Reading a minibinder interface on an SCP2 domain-containing protein

The target, an SCP2 domain-containing protein from unclassified Deltaproteobacteria, has this sequence: MAQINYSPGIEDEGGLPVMIADIIKGNLNAKPYRQNDFNALNGNIYMHAHDAEVDMTMVFEKGKLTVHGGKVGEPKVSISTDSGTLLDLANLDVKFGLPFYFDKVGLGVLKKLFVTRELKLSGLFTHPIMLTRFTKLMSCR

The starting binder, 76 residues long, has this one: DLIDIAAGVIFQSFVQLVEEDDGDDDDDAEAILRRILEDALDSVDKEDDDDDRRIIRAVVRSFLRRYRRYRRRRRR

Predicted complex (target, then binder):
């Protein structure tokens, strides 16, 4: 049973923050082994969806997640892209407990990061383990 | 280059994650990483777009170099 809380006023950011949190909750319920990743995550992940004009911060505290509107604290990982790309993470494959980037979906993410630059990411080099664990939590596969 | 550095960092995160996996008593971390690389190499062969193939090949090459280094360290 995952502890997921929402800060007051999250409704003002529209449905996207709750939708992403619901994806994570559903994945934890459907795939209990991902509880290890949820329990290990500690720190803030900021996300900006420019098409939806949404700012949100996921505050992970080793087995607890609080979802805030806006940028909160000093995020270790920041993801700025469109809402469709954030939802593409839900379709990323996971093989042997590791994100798999080498199928059609994963290559699409890599292209958006390195070629088209539609996906902007900070914290990869300083917090790669946090990013990898978060990627697993987002994946429905 | 940027892809090589990023892929290397991602691979290192994979190493740490598989080494922390409690349920992997029968398989070692090397076997899991090798299986990922084998599947990645198969994907290179299937990709027919030149730009996509170049990207996947660059990431896989970085993974392979890091895997070989990882394997040698564990031979002690």
């Amino acid at each position: 049973m995952a502890q997921i809380n929402y800060s007051p006023g999250i409704e003002d950011e529209g449905g996207l923050p709750v939708m992403i949190a619901d994806i994570i909750k559903g994945n934890l319920n459907a795939k209990p082994y991902r509880q290890n990743d949820f329990n290990a995550l500690n720190g803030n992940i900021y996300m900006h969806a420019h098409d939806a004009e949404v700012d949100m911060t996921m505050v992970f505290e080793k087995g607890k997640l609080t979802v805030h509107g806006g940028k909160v604290g000093e995020p270790k990982v920041s993801i700025s892209t469109d809402s469709g790309t954030l939802l593409d993470l839900a379709n990323l494959d996971v093989k042997f407990g590791l994100p798999f980037y080498f199928d059609k979906v994963g290559l699409g993410v890599l292209k958006k990061l390195f070629v088209t630059r539609e996906l902007k990411l900070s914290g990869l080099f300083t917090h790669p383990i946090m990013l990898t664990r978060f990627t697993k939590l987002m994946s429905c596969r | 280059d940027l892809i090589d550095i990023a892929a290397g960092v991602i691979f290192q995160s994979f190493v740490q994650l598989v080494e922390e996996d409690d349920g992997d008593d029968d398989d070692d971390a090397e076997a899991i990483l090798r299986r990922i690389l084998e599947d990645a190499l198969d994907s290179v062969d299937k990709e027919d777009d030149d730009d996509d193939r170049r990207i996947i090949r660059a990431v896989v090459r970085s993974f392979l170099r890091r895997y070989r280094r990882y394997r040698r360290r564990r031979r002690r």

The site on the target combines a loop stretch from Lys95 to Phe102, helical residues from Leu107 to Val115, the loop pair Leu124 and Phe125, and helical residues from Pro128 to Lys136. The binder meets it with three helices. All structures and outcomes here are computed, and none has been checked by experiment. Each round mutates the reference, meaning the best design so far, and is compared with it.

Should p.Ile5Tyr be avoided? Not necessarily; it is predicted to be neutral. Ile5, in the binder's first helix, rests against target Phe125, and tyrosine does the same. The larger ring and its hydroxyl find no new partner, which may be why nothing is gained. The starting design remains the reference.

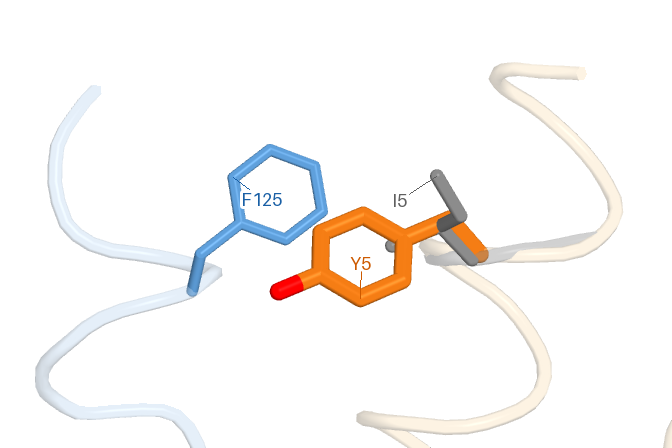
The p.Ile5Tyr mutation beside target Phe125, with the old side chain in gray, the new one in orange and target residues in blue. Dashes in these pictures mark polar contacts in a single prediction; the discussion ignores those that don't recur across predictions.

Does p.Leu17Tyr/p.Ile32His make the binder stick better to the target? No, predicted binding is far worse. Tyr17, in the first helix, keeps leucine's contacts with target Leu98, Thr132 and Arg133 and adds hydrogen bonds to Asp37 and Lys136. His32, in the second helix, still meets target Phe96. However, binder residues 3, 5 and 6 lose contacts with target Phe114 or Phe125, suggesting that the first helix shifts. Neither mutation can be blamed alone, and both are dropped.

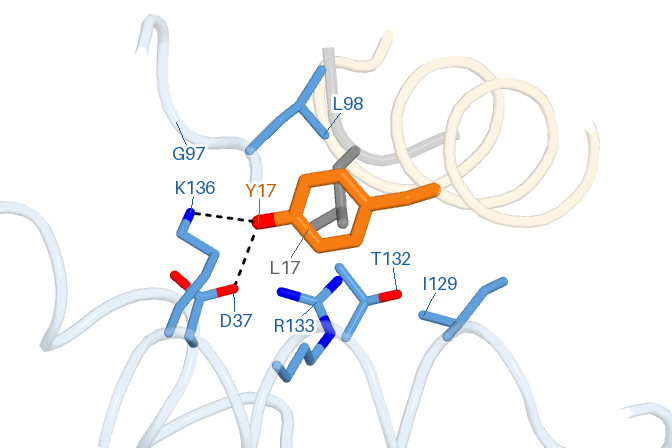
The p.Leu17Tyr mutation among target Asp37, Leu98, Thr132, Arg133 and Lys136.

Is binding enhanced by the p.Phe14Leu/p.Gln16Leu variant? No, it is predicted to be greatly diminished. In the first helix, the ring of Phe14 reaches target Leu98, Pro99, Tyr101 and Thr132, whereas leucine reaches only Leu98. Leu16 touches target Ile129 as glutamine did. Binder Ser13 also loses its hydrogen bond to target Thr132, and binder Glu20 comes near the like charge of target Asp37. Losing the ring is a plausible cause, though the pair is not separated.

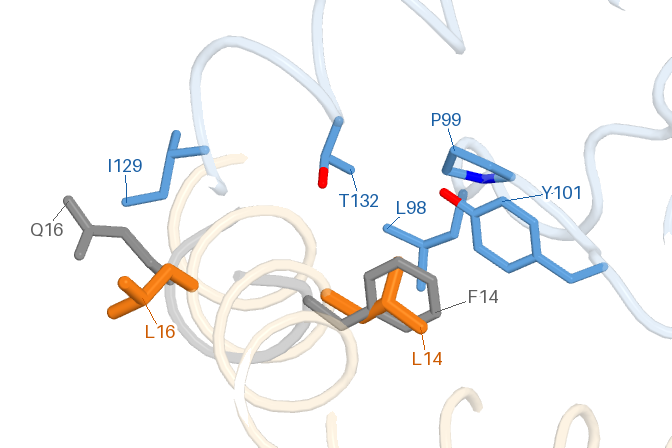
The p.Phe14Leu/p.Gln16Leu mutations with target Leu98, Pro99, Tyr101, Ile129 and Thr132.

Is p.Leu33Phe harmful or helpful to the complex? Harmful, according to the prediction. Leu33, in the second helix, only grazes target Leu98, and phenylalanine makes no lasting contact with the target. Binder Ile36 also loses touch with target Lys95. The ring may disturb the binder's own packing, but the contacts say little about the cause.

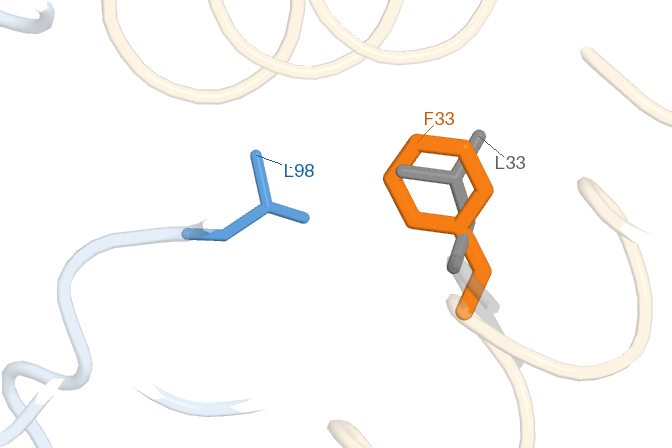
The p.Leu33Phe mutation near target Leu98.

Should p.Leu2Phe/p.Glu47Leu be avoided? Not necessarily; computed binding hardly moves. At the start of the first helix, Phe2 lies against target Phe114 and Phe125, just as leucine did. Position 47, in a binder loop, only brushes target Leu107 with either side chain. Binder Asp52 and Ile55 pick up target Leu107 while binder Leu17 loses target Leu98, with no net benefit, so the reference stands.

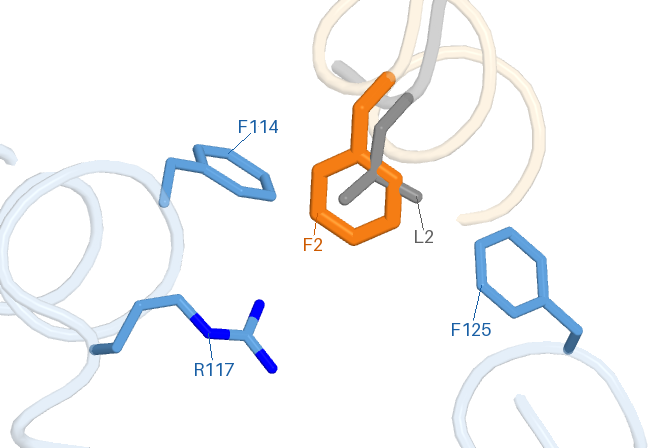
The p.Leu2Phe mutation beside target Phe114, Arg117 and Phe125.

Does p.Phe14Tyr give the binder a better hold? No, predicted binding stays roughly where it was. Tyrosine keeps the contacts with target Leu98, Pro99 and Thr132, gives up Tyr101, and forms a hydrogen bond to the backbone of Pro99. This looks like an even trade. Together with the earlier leucine variant, it suggests that an aromatic ring suits position 14. The reference keeps phenylalanine.

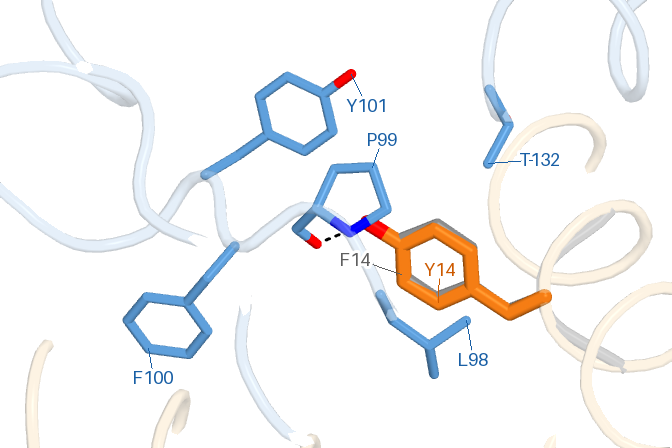
The p.Phe14Tyr mutation with target Leu98, Pro99, Phe100, Tyr101 and Thr132.

Is binding enhanced by p.Ser13Pro? No, it is predicted to fall sharply, and no bound arrangement can be modelled with confidence. Binder Ser13 fits against target Pro128 and Ile129 and forms a hydrogen bond to Thr132. Proline has neither that hydroxyl nor the backbone NH a helix relies on, so it probably both removes the bond and distorts the first helix.

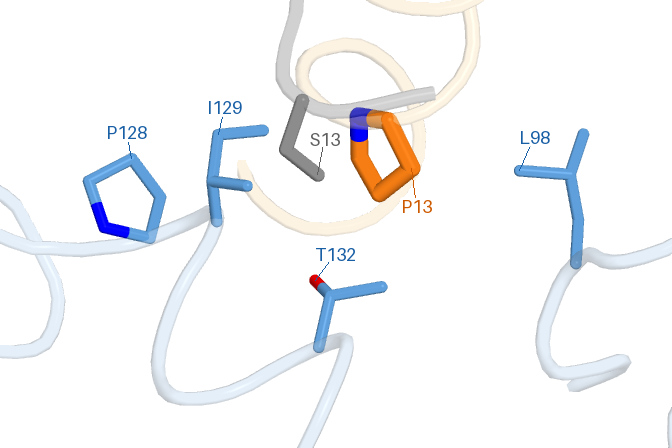
The p.Ser13Pro mutation near target Pro128, Ile129 and Thr132.

Is p.Ile55Tyr harmful or helpful? The prediction is that it is very harmful. Ile55, in the third helix, sits against target Lys111 and Val115, while tyrosine exchanges Val115 for Leu107. Binder Ile3 loses target Phe114, and a new salt bridge from binder Glu47 to target Lys104 does not rescue the design. The long ring may be too bulky to lie against this target helix as isoleucine does.

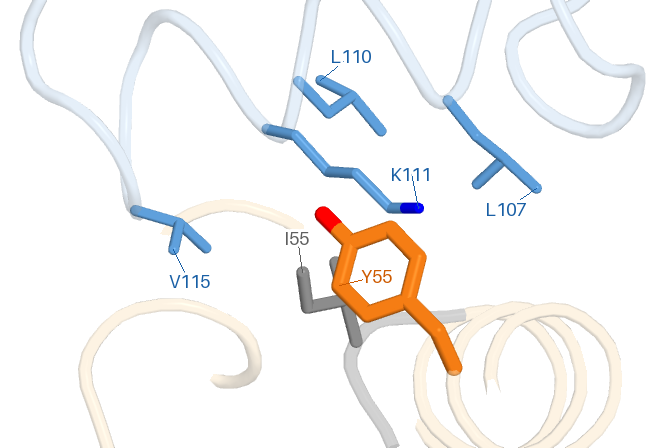
The p.Ile55Tyr mutation with target Leu107, Leu110, Lys111 and Val115.

Should p.Leu17Ala be avoided? Yes, predicted binding drops steeply, and the model no longer places the binder reliably. Binder Leu17 spans target Leu98, Thr132 and Arg133, linking the loop and helix sides of the site. Alanine's single methyl group is presumably too short to fill that space.

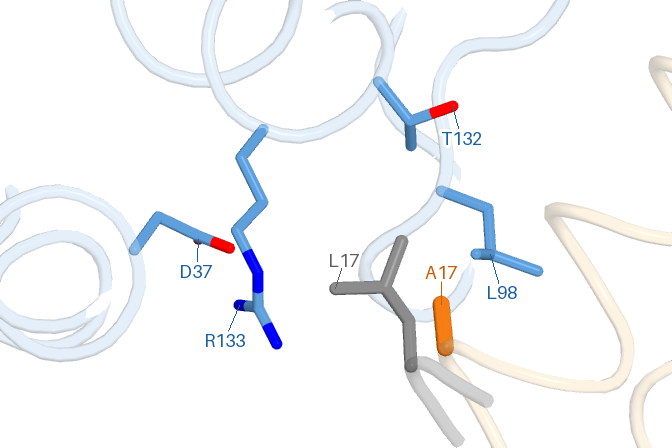
The p.Leu17Ala mutation near target Asp37, Leu98, Thr132 and Arg133.

Does p.Leu17Phe make the binder stick better? No, it makes modelled binding much worse. Phenylalanine keeps all of leucine's partners and adds target Ile129. Yet, as with Tyr17, binder Ile10 gains target Tyr101 and Leu110 while binder residues 3, 5 and 6 lose contacts with target Phe114 or Phe125. The repeated pattern suggests that a ring here pushes the first helix out of place. Extra contacts at one residue can come at a cost elsewhere.

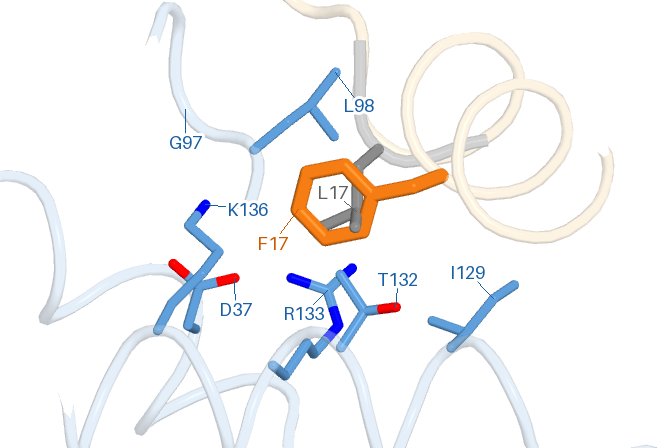
The p.Leu17Phe mutation among target Leu98, Ile129, Thr132 and Arg133.

Is binding enhanced by the p.Leu2Asn variant? No, it is predicted to be essentially unaltered. Polar asparagine gives up target Phe125 and only skims Phe114, and binder Leu17 again loses target Leu98. Since both a larger hydrophobic residue and a polar one are tolerated, this tip of the binder seems to contribute little. The starting design is still the reference.

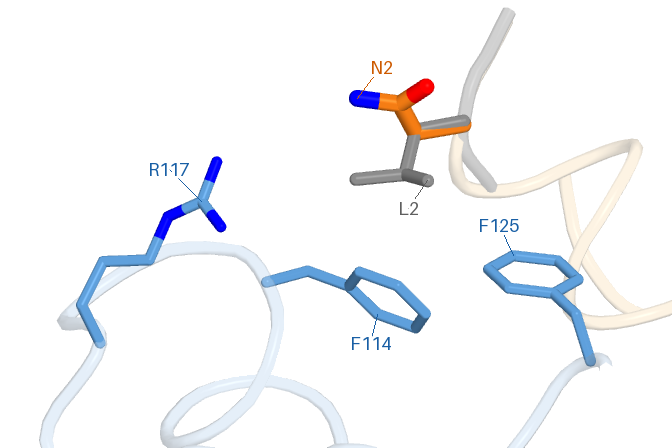
The p.Leu2Asn mutation beside target Phe114, Arg117 and Phe125.

Is p.Ala40Pro harmful or helpful to the complex? Strongly harmful, by the prediction. Both alanine and proline touch target Phe102, but binder Ser43, one turn along, stops packing against that ring. Proline probably bends the second helix just where it meets the target loop.

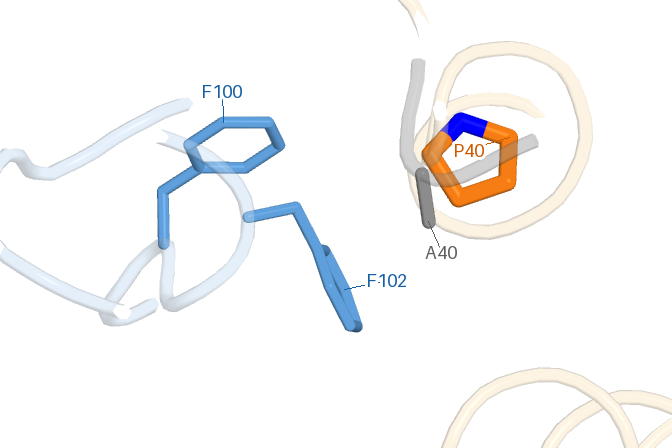
The p.Ala40Pro mutation with target Phe100 and Phe102.

Should p.Ile32Phe be avoided? Yes, computed binding drops a long way. Isoleucine and phenylalanine both lie against target Phe96, and no other contact changes, so the contacts do not explain the loss. Both designs with a ring at binder position 32 fare badly, although the histidine came with a second mutation.

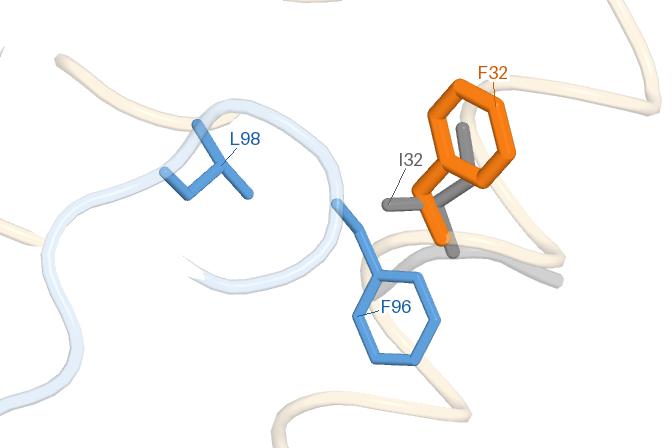
The p.Ile32Phe mutation beside target Phe96 and Leu98.

Does p.Ile36Tyr make the binder stick better to the target? Yes, it improves predicted binding. Ile36, in the second helix, touches target Lys95, Phe96 and Leu98. Tyrosine leaves the first two, lies along Leu98, Pro99, Phe100 and Phe102, and forms a hydrogen bond to the backbone of Pro99. A ring with a polar tip seems well matched to a loop that offers both hydrophobic side chains and an available backbone.

Elsewhere, binder Asp52 and Ile55 gain target Leu107, while binder Leu2, Phe14 and Leu17 lose target Phe114, Tyr101 and Leu98, respectively. The design with Tyr36 becomes the reference.

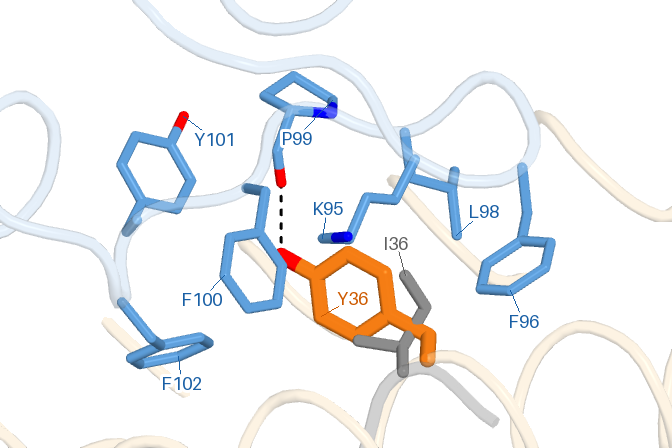
The p.Ile36Tyr mutation along target Lys95, Phe96, Leu98, Pro99, Phe100 and Phe102.

Is binding enhanced by p.Ala6Leu/p.Glu47Val? No, the prediction is essentially unchanged. In the first helix, Leu6 adds target Leu124 to alanine's partners, Phe114 and Phe125, but binder Ile10 loses Leu124, so one residue may simply be replacing another. Val47 remains at the fringe of target Leu107, and binder Asp52 and Ile55 lose contact with that residue. Neither mutation is carried forward.

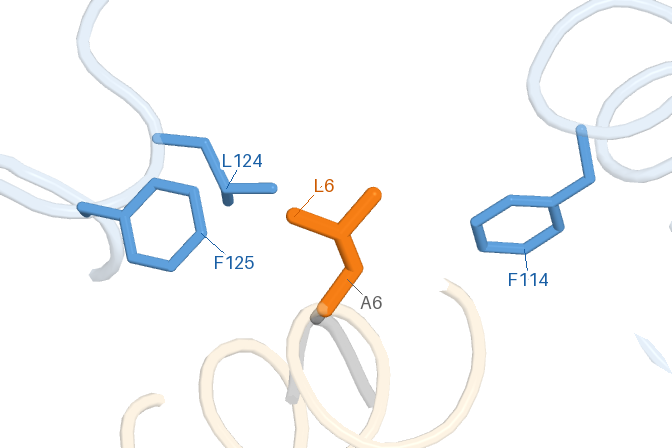
The p.Ala6Leu mutation with target Phe114, Leu124 and Phe125.

Is p.Val9Thr/p.Ile56Ala harmful or helpful? Helpful, as modelled. Threonine resembles valine in shape and keeps the first helix against target Leu124, Phe125 and Pro128. In the third helix, Ala56 retains target Leu107 but gives up Phe102. Binder Phe14 regains target Tyr101, and binder Ser43 gains target Phe100 while losing its hydrogen bond to the Phe102 backbone. Binder Asp52 and Ile55 lose target Leu107.

A smaller residue at 56 might let the target loop settle differently, but the contacts give no clear reason for the gain, and neither mutation is tested alone. Both join Tyr36 in the new reference.

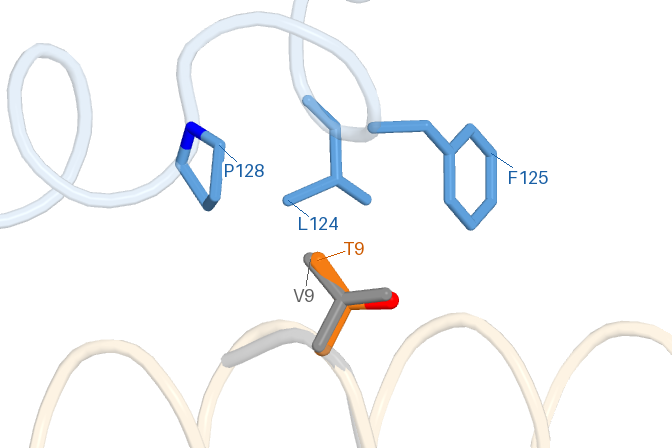
The p.Val9Thr mutation with target Leu124, Phe125 and Pro128.

Should p.Leu17Asn/p.Ser43His be avoided? Not necessarily; the pair is predicted to be neutral. Asn17 trades target Thr132 and Arg133 for Ile129 and a hydrogen bond to Lys136, while binder Ser13 loses Ile129. His43, in the second helix, keeps target Phe100 and Phe102 and adds Asp103. Asparagine is close to leucine in size, so size may matter more than hydrophobicity at position 17, although His43 or the changed reference could be masking a cost. The reference stays as it is.

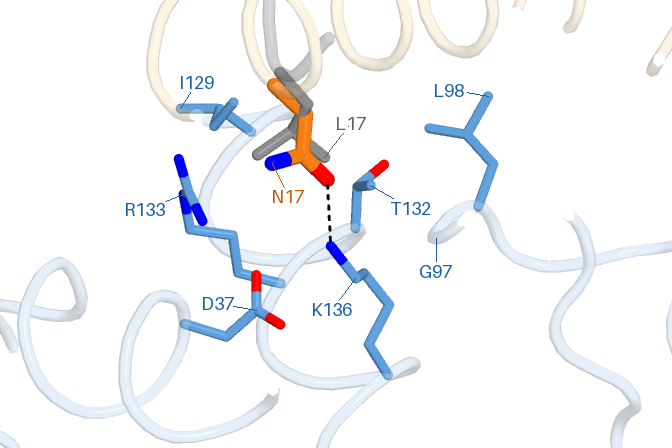
The p.Leu17Asn mutation among target Ile129, Thr132, Arg133 and Lys136.

The best design overall is p.Val9Thr/p.Ile36Tyr/p.Ile56Ala, which has a confidently modelled interface and is predicted to bind far better than the starting design. Its sequence is: DLIDIAAGTIFQSFVQLVEEDDGDDDDDAEAILRRYLEDALDSVDKEDDDDDRRIARAVVRSFLRRYRRYRRRRRR

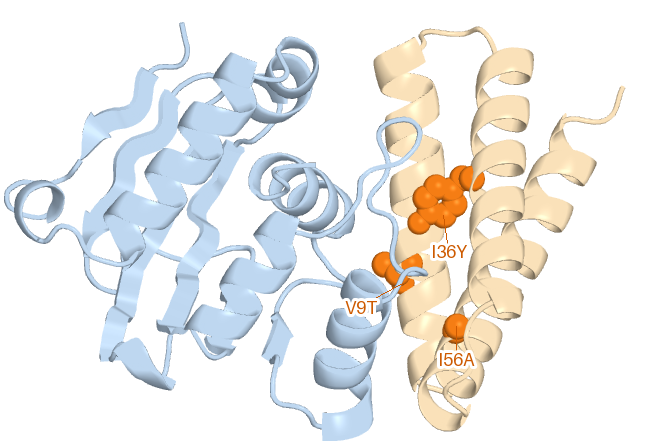
The whole final complex, with the target in pale blue, the binder in pale orange and the side chains that differ from the start as orange spheres.

For this target, the predictions favor aromatic side chains against the loop from Leu98 to Phe102: tyrosine at binder position 36, where it also bonds to the backbone, and phenylalanine or tyrosine at 14. Binder Ala40, Ser43, Val59, Val60 and Phe63 gather around target Phe102. Against the target helix bearing Thr132, they favor serine at 13 and a medium-sized residue at 17, with leucine the best supported. Isoleucine is preferred at 32 and 55, and threonine at 9 and alanine at 56 are favored as a pair. Salt bridges join binder Glu20 and Asp21 to target Arg133, binder Asp39 to target Lys95, and binder Asp52 to target Lys111, though their value is untested.

Binder positions 2, 5, 6 and 47 appear tolerant but offer no predicted gain with the residues tried. The predictions argue against proline at 13 or 40, alanine at 17, the aromatic replacements tried at 17, 32, 33 and 55, and, less certainly, losing the ring at 14.